The surface this nanobody covered on its target, a DUF2492 domain-containing protein from Gammaproteobacteria, was mostly helical, with loops and a bit of strand at its margins. It offered a patch of aliphatic side chains interspersed with polar ones. All structures and binding outcomes here came from computation, and none was measured.

Target sequence: MQTTESRHGHDVLNLIADASTPFTIKTLHAYVEQHWGTNVHFHTCKLNDLSLEALITFLLSRNKITLDGDNLHTNRDKICQH

Starting nanobody: QGQLVESGGGLVQPGGSLRLSCADAGDISRIYSMAWYRQAPGKERELVARISIFGSTNYADFVKGRFTISRDNAKSTLYLQMNSLKPEDTAMYYCARIDSYLDGPTYWGQGTRVTVSA

In silico complex, binder last:
């Protein structure tokens, strides 16, 4: 809760991919707030200063994550590289 | 792509209620922050209510608890329940998709007219 550091969007991709029970958008939001803080922001290879909402929308729009019903999944073949 | 189509506007007396609907033919609204804006004749378009992809809601100060924004992701439909309507609520009401990175609307519906008069 105290940090406003920027995390790489890969952290979210990995979190979703490694989850034993699939996240929904709401449960992912709750997890991120609890573990990384309510003010956490993200960056990708192309974008900076993303809120979690902006990151999720970006990842969905670029097919880096997908929704199957309410459940999120990572497309590991689409992960951004340096 | 998709077209946002508002409905539910009309003529109502002061103190009355209306429920506006916004259908998203593109079926993508659940991954966007969505909002209702309004524009009265001769005035700038102004935010009425906003709902995030997480379900968090924000309202303009003039709403004062009279309106409720909600969404039904299964039907890709956004709603605005409007109660205790006043003549000053007379306006064209627009549904909008919000770009959360730019923090602003990226697409608008055609609008539905609300008229509140005795």
């Amino acid at each position: 809760m105290q940090t406003t550091e920027s995390r790489h969007g890969h952290d979210v991709l990995n979190l979703i991919a490694d989850a034993s029970t699939p996240f929904t958008i709401k449960t992912l939001h709750a997890y991120v707030e609890q573990h990384w803080g309510t003010n956490v922001h993200f960056h990708t290879c192309k974008l900076n200063d993303l809120s979690l909402e902006a990151l999720i929308t970006f990842l969905l729009s670029r097919n880096k994550i997908t929704l199957d019903g309410d459940n999120l999944h990572t497309n590991r073949d689409k992960i951004c590289q340096h | 792509q998709g077209q946002l189509v508002e409905s539910g506007g009309g003529l109502v007396q002061p103190g009355g209620s209306l429920r506006l609907s916004c259908a998203d033919a593109g079926d993508i609204s659940r991954i966007y922050s969505m909002a209702w804006y309004r524009q009265a004749p001769g005035k700038e378009r102004e935010l009425v209510a906003r709902i995030s992809i997480f379900g968090s809601t924000n309202y303009a100060d003039f709403v004062k608890g009279r309106f409720t924004i909600s969404r039904d992701n299964a039907k890709s439909t956004l709603y605005l329940q409007m109660n205790s309507l006043k003549p000053e609520d007379t306006a064209m009401y627009y549904c909008a998709r919000i770009d959360s990175y730019l923090d602003g609307p990226t697409y608008w519906g055609q609008g539905t007219r609300v008229t509140v008069s005795a």

Numbering is sequential along each chain, with no antibody scheme applied. At the start, Ile53 and Phe54 of the binder's CDR2 lay against target Ile25, Glu53 and Ile56. CDR1 reached from target Thr57 to Asp70, while Tyr101 of CDR3 rested on target Leu47 and Leu50. Each step mutated the working design, meaning the best nanobody up to that point.

## Step 1: Phe54Met

Phe54, in CDR2, sat among target Ile25, His29, Leu52, Glu53 and Ile56. The predicted effect of Phe54Met on binding was detrimental, and the mutation was dropped. The variant could not be placed reliably on the target. Methionine is hydrophobic too, but its flexible chain was probably a poor substitute for a broad, flat ring.

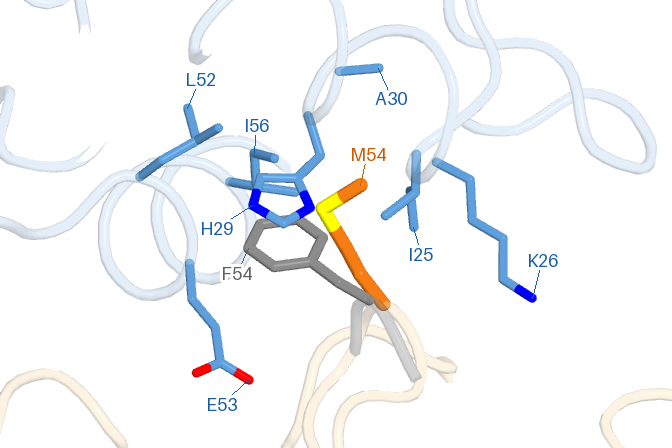
Phe54Met laid onto the earlier pose near target Ile25, His29 and Ile56, with the old side chain gray, the new one orange and target residues blue. Here and below, any dashes link polar atoms that lie close in one sampled model; a bond that most other predictions lack is treated as absent in the text.

## Step 2: Ser29Ala/Ile31Leu/Ser52Asn

In CDR1, Ser29 had no lasting target contact, while Ile31 touched target Leu60 and hydrogen-bonded through its backbone to Thr57. Ser52 of CDR2 grazed target Glu53. The triple variant gave a predicted loss of affinity and was set aside. Its binding geometry was uncertain, and the loss could not be assigned to any one mutation.

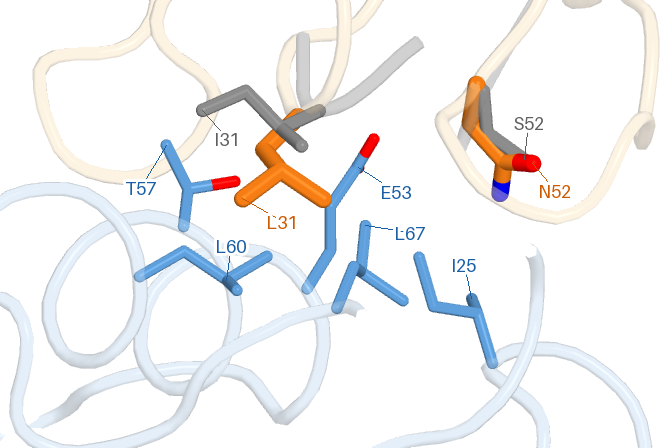
Ile31Leu and Ser52Asn superimposed on the earlier pose, near target Glu53, Thr57 and Leu60.

## Step 3: Arg30Asn/Phe54Asp

Arg30, in CDR1, lay on target Leu67, hydrogen-bonded to the Gly69 backbone and formed a salt bridge with Asp70. Binder Phe54 covered the patch around target Ile25. According to the model, Arg30Asn/Phe54Asp likely diminished binding, so the working design stood. No convincing complex emerged. Burying a carboxylate on a largely nonpolar patch beside target Glu53 was plausibly costly, although losing the arginine may also have contributed.

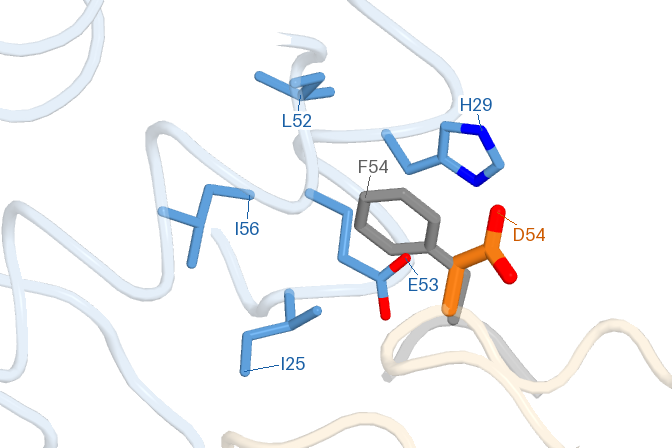
Phe54Asp laid onto the earlier pose, among target Ile25, His29, Leu52, Glu53 and Ile56.

## Step 4: Ile53Val

Ile53 of CDR2 nestled against target Ile25, Glu53 and Ile56, with its backbone hydrogen-bonded to that glutamate. Taken on its own, Ile53Val appeared to disfavor binding in the prediction and was not kept. The pose became uncertain. Valine retains the branching but is one carbon smaller, which suggested that the patch needed isoleucine's full reach.

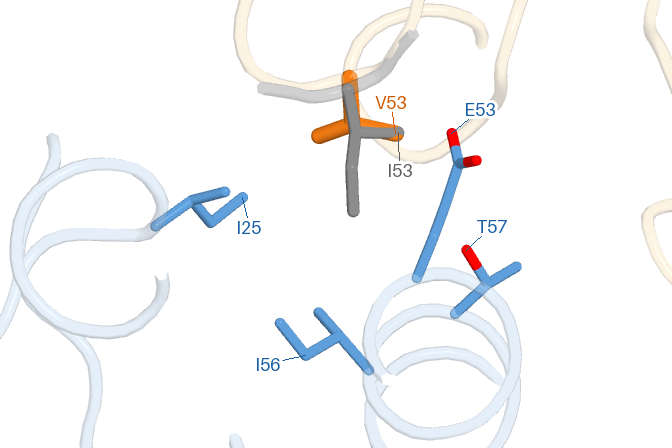
Ile53Val overlaid on the earlier pose, with target Ile25, Glu53, Ile56 and Thr57.

## Step 5: Tyr32Gly

Tyr32, in CDR1, leaned on target Thr57. The computed binding call for Tyr32Gly was a loss, leaving the starting sequence in place. There was no dependable pose to inspect. Glycine both removes the side chain and loosens the backbone, and this step alone could not tell those effects apart.

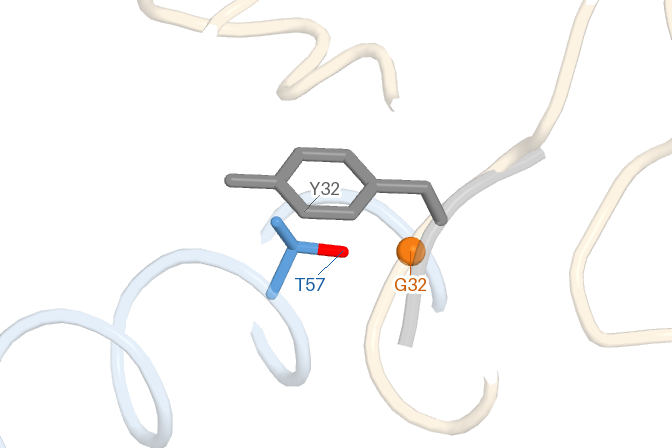
Tyr32Gly beside target Thr57.

## Step 6: Ser100Pro

Ser100, in CDR3, touched target Glu53 and Ala54 and hydrogen-bonded to the glutamate. The modelled effect of Ser100Pro was strongly favorable, and the variant became the working design. Proline gave up the hydrogen bond but packed against target Glu53, Ala54 and now Thr57, while binder Tyr101 also reached Ala54. The ring probably fitted well over the small alanine on the helix face, and may have stiffened CDR3 in a useful shape.

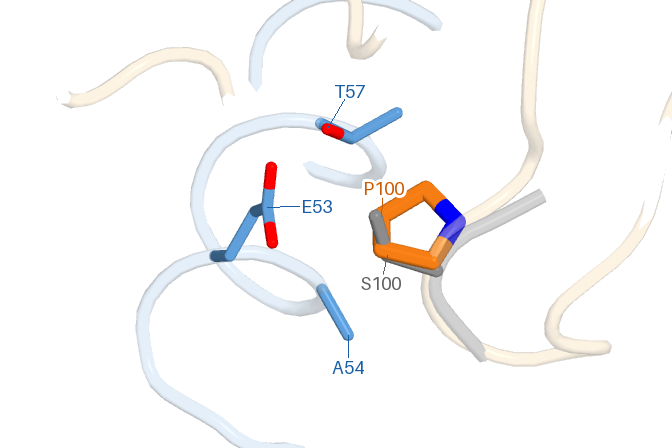
Ser100Pro with target Glu53, Ala54 and Thr57.

## Step 7: Tyr32Asn

Binder Tyr32 still rested on target Thr57. The Tyr32Asn variant showed a predicted gain in affinity and was carried forward. Asn32 made no persistent contact, so the interface offered no direct explanation. With Pro100 present, the aromatic ring was evidently dispensable, and the earlier trouble with glycine may have come from loop flexibility.

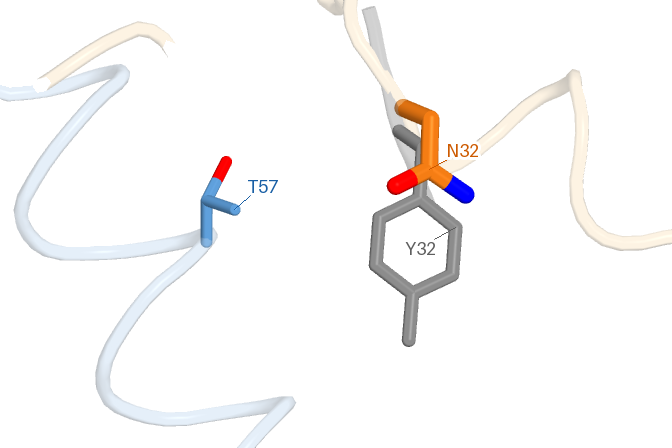
Tyr32Asn beside target Thr57.

## Step 8: Ser33Pro/Asp99Ile/Gly104Asn

Ser33 of CDR1 only brushed target Glu53, and Asp99 and Gly104 of CDR3 had no stable contacts. The model indicated that these mutations together likely enhanced binding, and all three entered the working design.

Pro33 now pressed against target Glu53, while binder Ile99 and Asn104 still had no steady partner. Binder Tyr101 left target Leu50 and a hydrogen bond to the Asn48 backbone, settling against Thr57 and Phe58 and hydrogen-bonding to Ser61. Binder Pro100 lost its contact with target Glu53. A stiffer CDR1, the removal of a negative charge or the reseated tyrosine could each have helped.

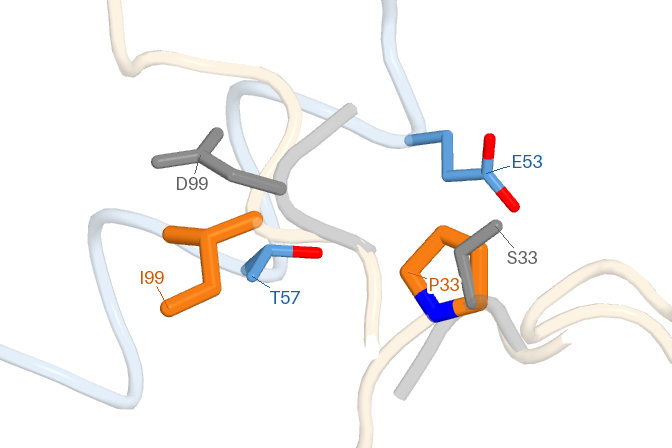
Ser33Pro and Asp99Ile with target Glu53 and Thr57.

## Step 9: Ser52His

Ser52, in CDR2, made only glancing contact with target Glu53. The Ser52His variant was predicted to engage the target less strongly than the working design and was discarded. Yet histidine both packed against that glutamate and hydrogen-bonded to it. Perhaps accommodating the ring, or stripping water from the carboxylate, cost more than those contacts returned.

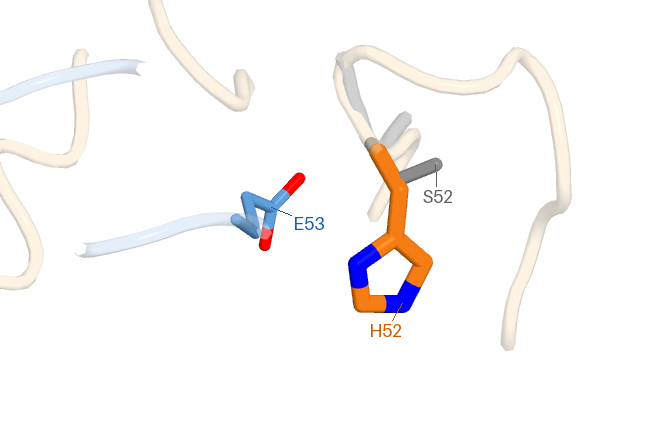
Ser52His next to target Glu53.

## Step 10: Phe54Tyr

Binder Phe54 remained among target Ile25, His29, Leu52, Glu53 and Ile56. The computed call for Phe54Tyr was essentially no change, and phenylalanine stayed. Tyrosine kept the packing with target Ile25, His29 and Glu53, lost Leu52 and Ile56, and added a hydrogen bond to the Glu53 backbone. That apparently even trade, set beside the methionine result, pointed to the aromatic ring as the useful feature.

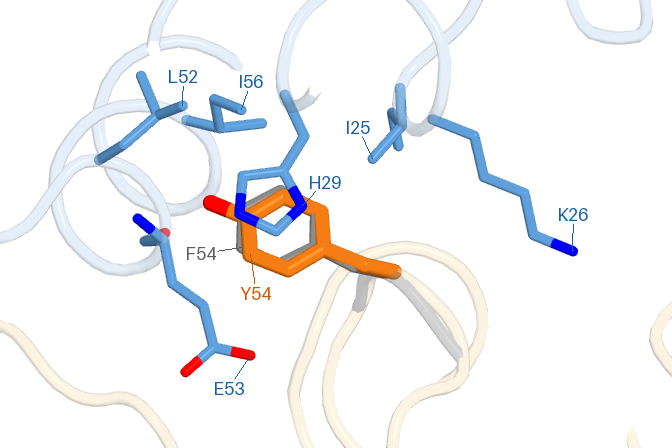
Phe54Tyr among target Ile25, His29, Leu52, Glu53 and Ile56.

## Step 11: Pro33Leu/Ile53His

Pro33 of CDR1 and Ile53 of CDR2 both touched target Glu53, and the isoleucine also met target Ile25 and Ile56. The predicted effect of Pro33Leu/Ile53His was severely detrimental, and neither mutation was kept. No reliable pose was found. A polar imidazole may have suited the aliphatic patch poorly, and leucine would have released proline's backbone restraint, but their shares were not separable.

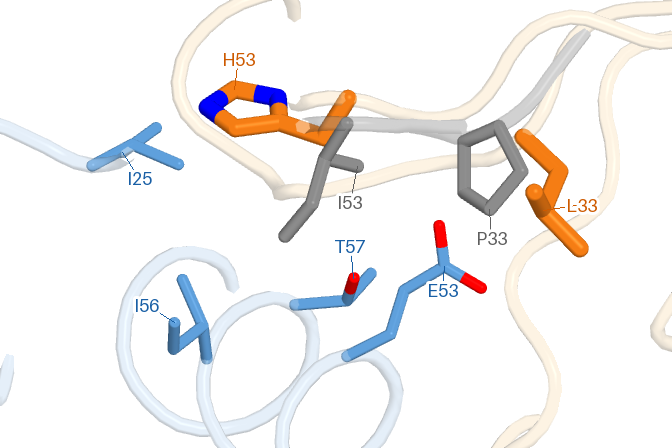
Ile53His and Pro33Leu laid onto the earlier pose, with target Ile25, Glu53, Ile56 and Thr57.

## Step 12: Ile31Asp/Tyr101Gly

By now Ile31 of CDR1 only skimmed target Ile25, Thr57 and Leu60. Tyr101 of CDR3 lay against target Leu47, Thr57 and Phe58 and hydrogen-bonded to Ser61. The double variant showed a large predicted loss of affinity and was rejected. It had no well-defined placement. Deleting the tyrosine ring was a likely cause, though a new charge near nonpolar side chains could also have hurt.

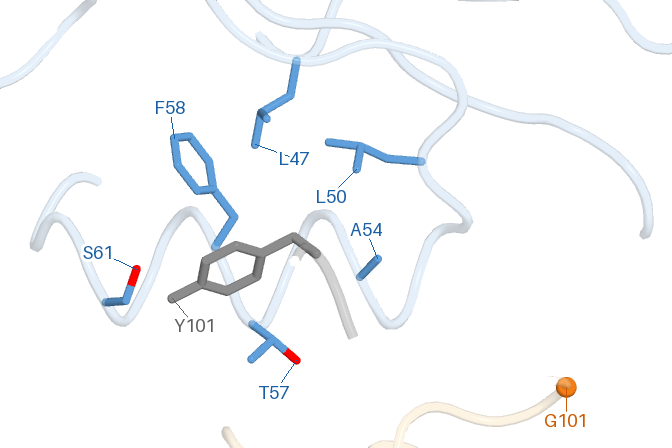
Tyr101Gly superimposed on the earlier pose, near target Leu47, Thr57, Phe58 and Ser61.

## Step 13: Arg30Ala/Ser52Thr/Tyr101Ala

Binder Arg30 now rested on target Ser61 and hydrogen-bonded to its backbone. Binder Ser52 grazed target Glu53, and Tyr101 held its site around target Phe58. By the model's account, changing all three likely diminished binding sharply, and the working design was unchanged.

Ala30 had no consistent contact, Thr52 packed against target Glu53, and Ala101 retained only target Phe58. Losing the tyrosine's packing and the hydrogen bonds to target Ser61 seemed the simplest explanation, though no mutation was tested alone.

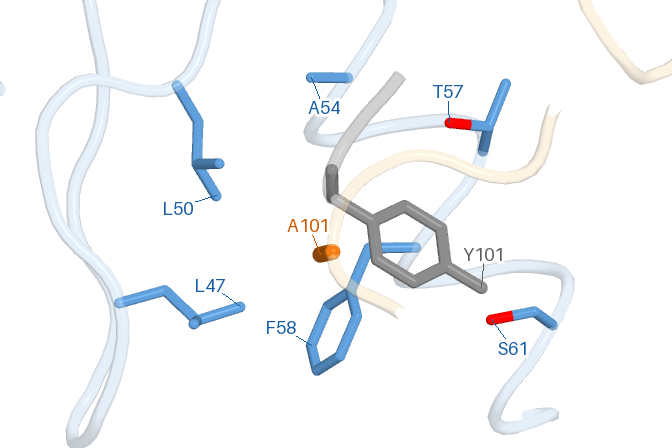
Tyr101Ala with target Leu47, Thr57, Phe58 and Ser61.

## Step 14: Pro33Gly

Pro33, in CDR1, sat against target Glu53. In isolation, Pro33Gly appeared to disfavor modelled binding, so proline remained. Glycine scarcely reached the glutamate. This supported a contribution from the proline itself, probably through packing, backbone restraint or both.

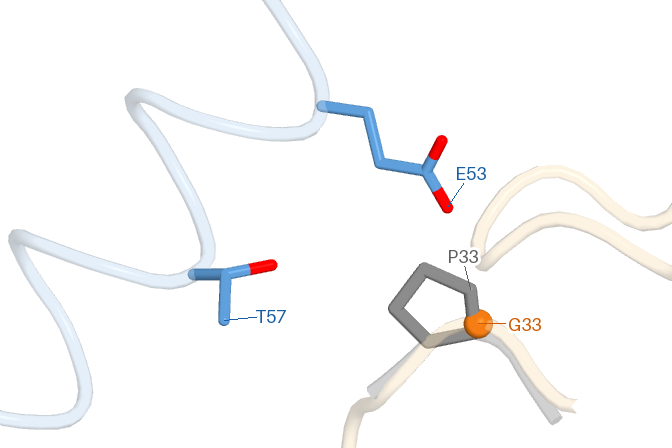
Pro33Gly near target Glu53 and Thr57.

## Step 15: Pro33Ser/Ile98Leu

This pair returned binder Pro33, which lay on target Glu53, to serine and altered Ile98, a CDR3 residue without regular target contact. The variant was predicted to engage the target far less strongly than the working design and was dropped. Ser33 hydrogen-bonded to target Glu53, and the backbone of binder Ile31 regained its bond to target Thr57. Those bonds apparently could not replace the proline, although Ile98Leu may also have disturbed CDR3.

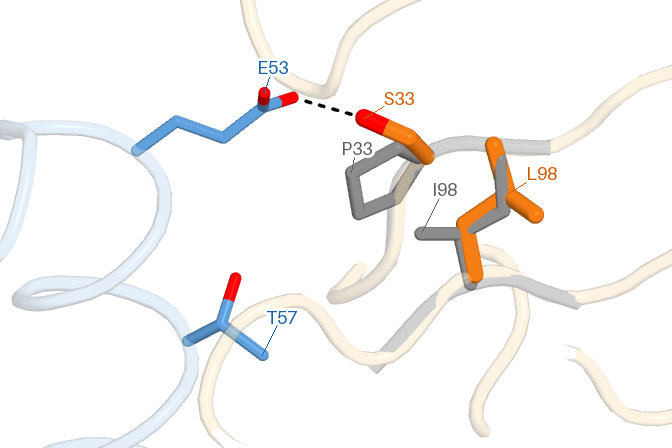
Pro33Ser and Ile98Leu with target Glu53 and Thr57.

## Step 16: Ile28Thr/Pro105Lys

Neither Ile28 in CDR1 nor Pro105 in CDR3 made sustained contact with the target. The computed call for Ile28Thr/Pro105Lys was a gain, and both joined the working design. The new residues were no more engaged, so contacts did not explain the result. An indirect effect on loop shape or charge was possible.

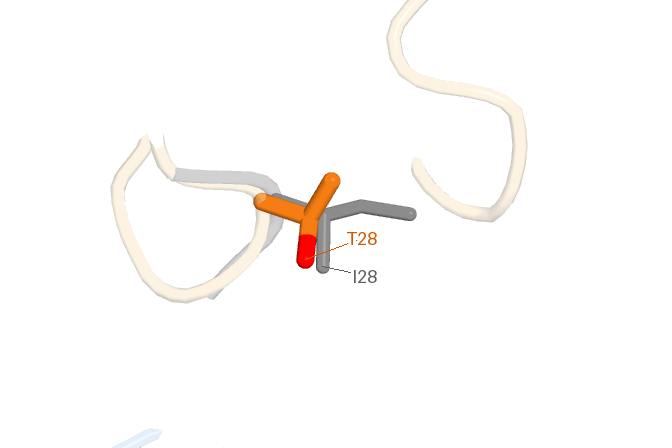
Ile28Thr, with no target residue near enough to be drawn.

## Step 17: Asn32His

Asn32, in CDR1, lightly touched target Thr57 at this stage. The predicted effect of Asn32His was about neutral, and asparagine was retained. Histidine made the same faint contact, consistent with a peripheral position that accepted either polar side chain.

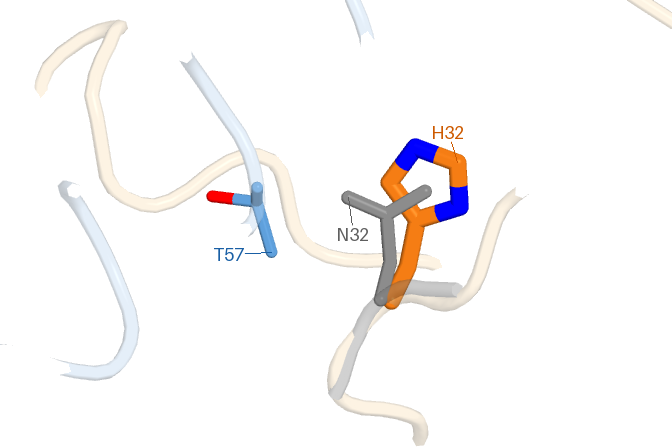
Asn32His beside target Thr57.

## The final design and the target's preferences

The best design was the one from step 16, carrying Ile28Thr/Tyr32Asn/Ser33Pro/Asp99Ile/Ser100Pro/Gly104Asn/Pro105Lys. It was predicted to bind far better than the starting nanobody, with a confidently modelled interface.

Final nanobody: QGQLVESGGGLVQPGGSLRLSCADAGDTSRINPMAWYRQAPGKERELVARISIFGSTNYADFVKGRFTISRDNAKSTLYLQMNSLKPEDTAMYYCARIIPYLDNKTYWGQGTRVTVSA

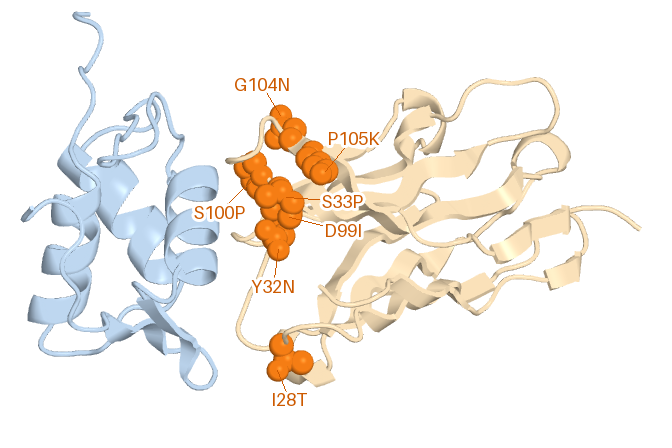
The whole final complex, with the target pale blue, the binder pale orange and side chains that differ from the start as orange spheres.

The predictions favored close nonpolar packing against the target's helices. In CDR2, that meant isoleucine at position 53 against target Ile25 and Ile56, and an aromatic ring at 54, phenylalanine or tyrosine, beside target Ile25 and His29. Proline was preferred at binder position 100, over target Ala54 and Thr57, and at binder position 33, against target Glu53. Binder Tyr101 covered target Leu47, Thr57 and Phe58 and, like binder Arg30, hydrogen-bonded to target Ser61, while binder Ile31 rested on target Ile25. These three looked worth keeping, though they were only ever changed alongside other residues.

The predictions argued against shortening binder Ile53, removing the ring at 54, putting glycine at 32 or 33, or placing a bulky residue such as histidine at 52. Position 32 did well with asparagine or histidine. Adding a hydrogen bond to target Glu53 never brought a predicted gain, and this surface appeared to reward well-fitted side chains on restrained loops more than extra polar contacts.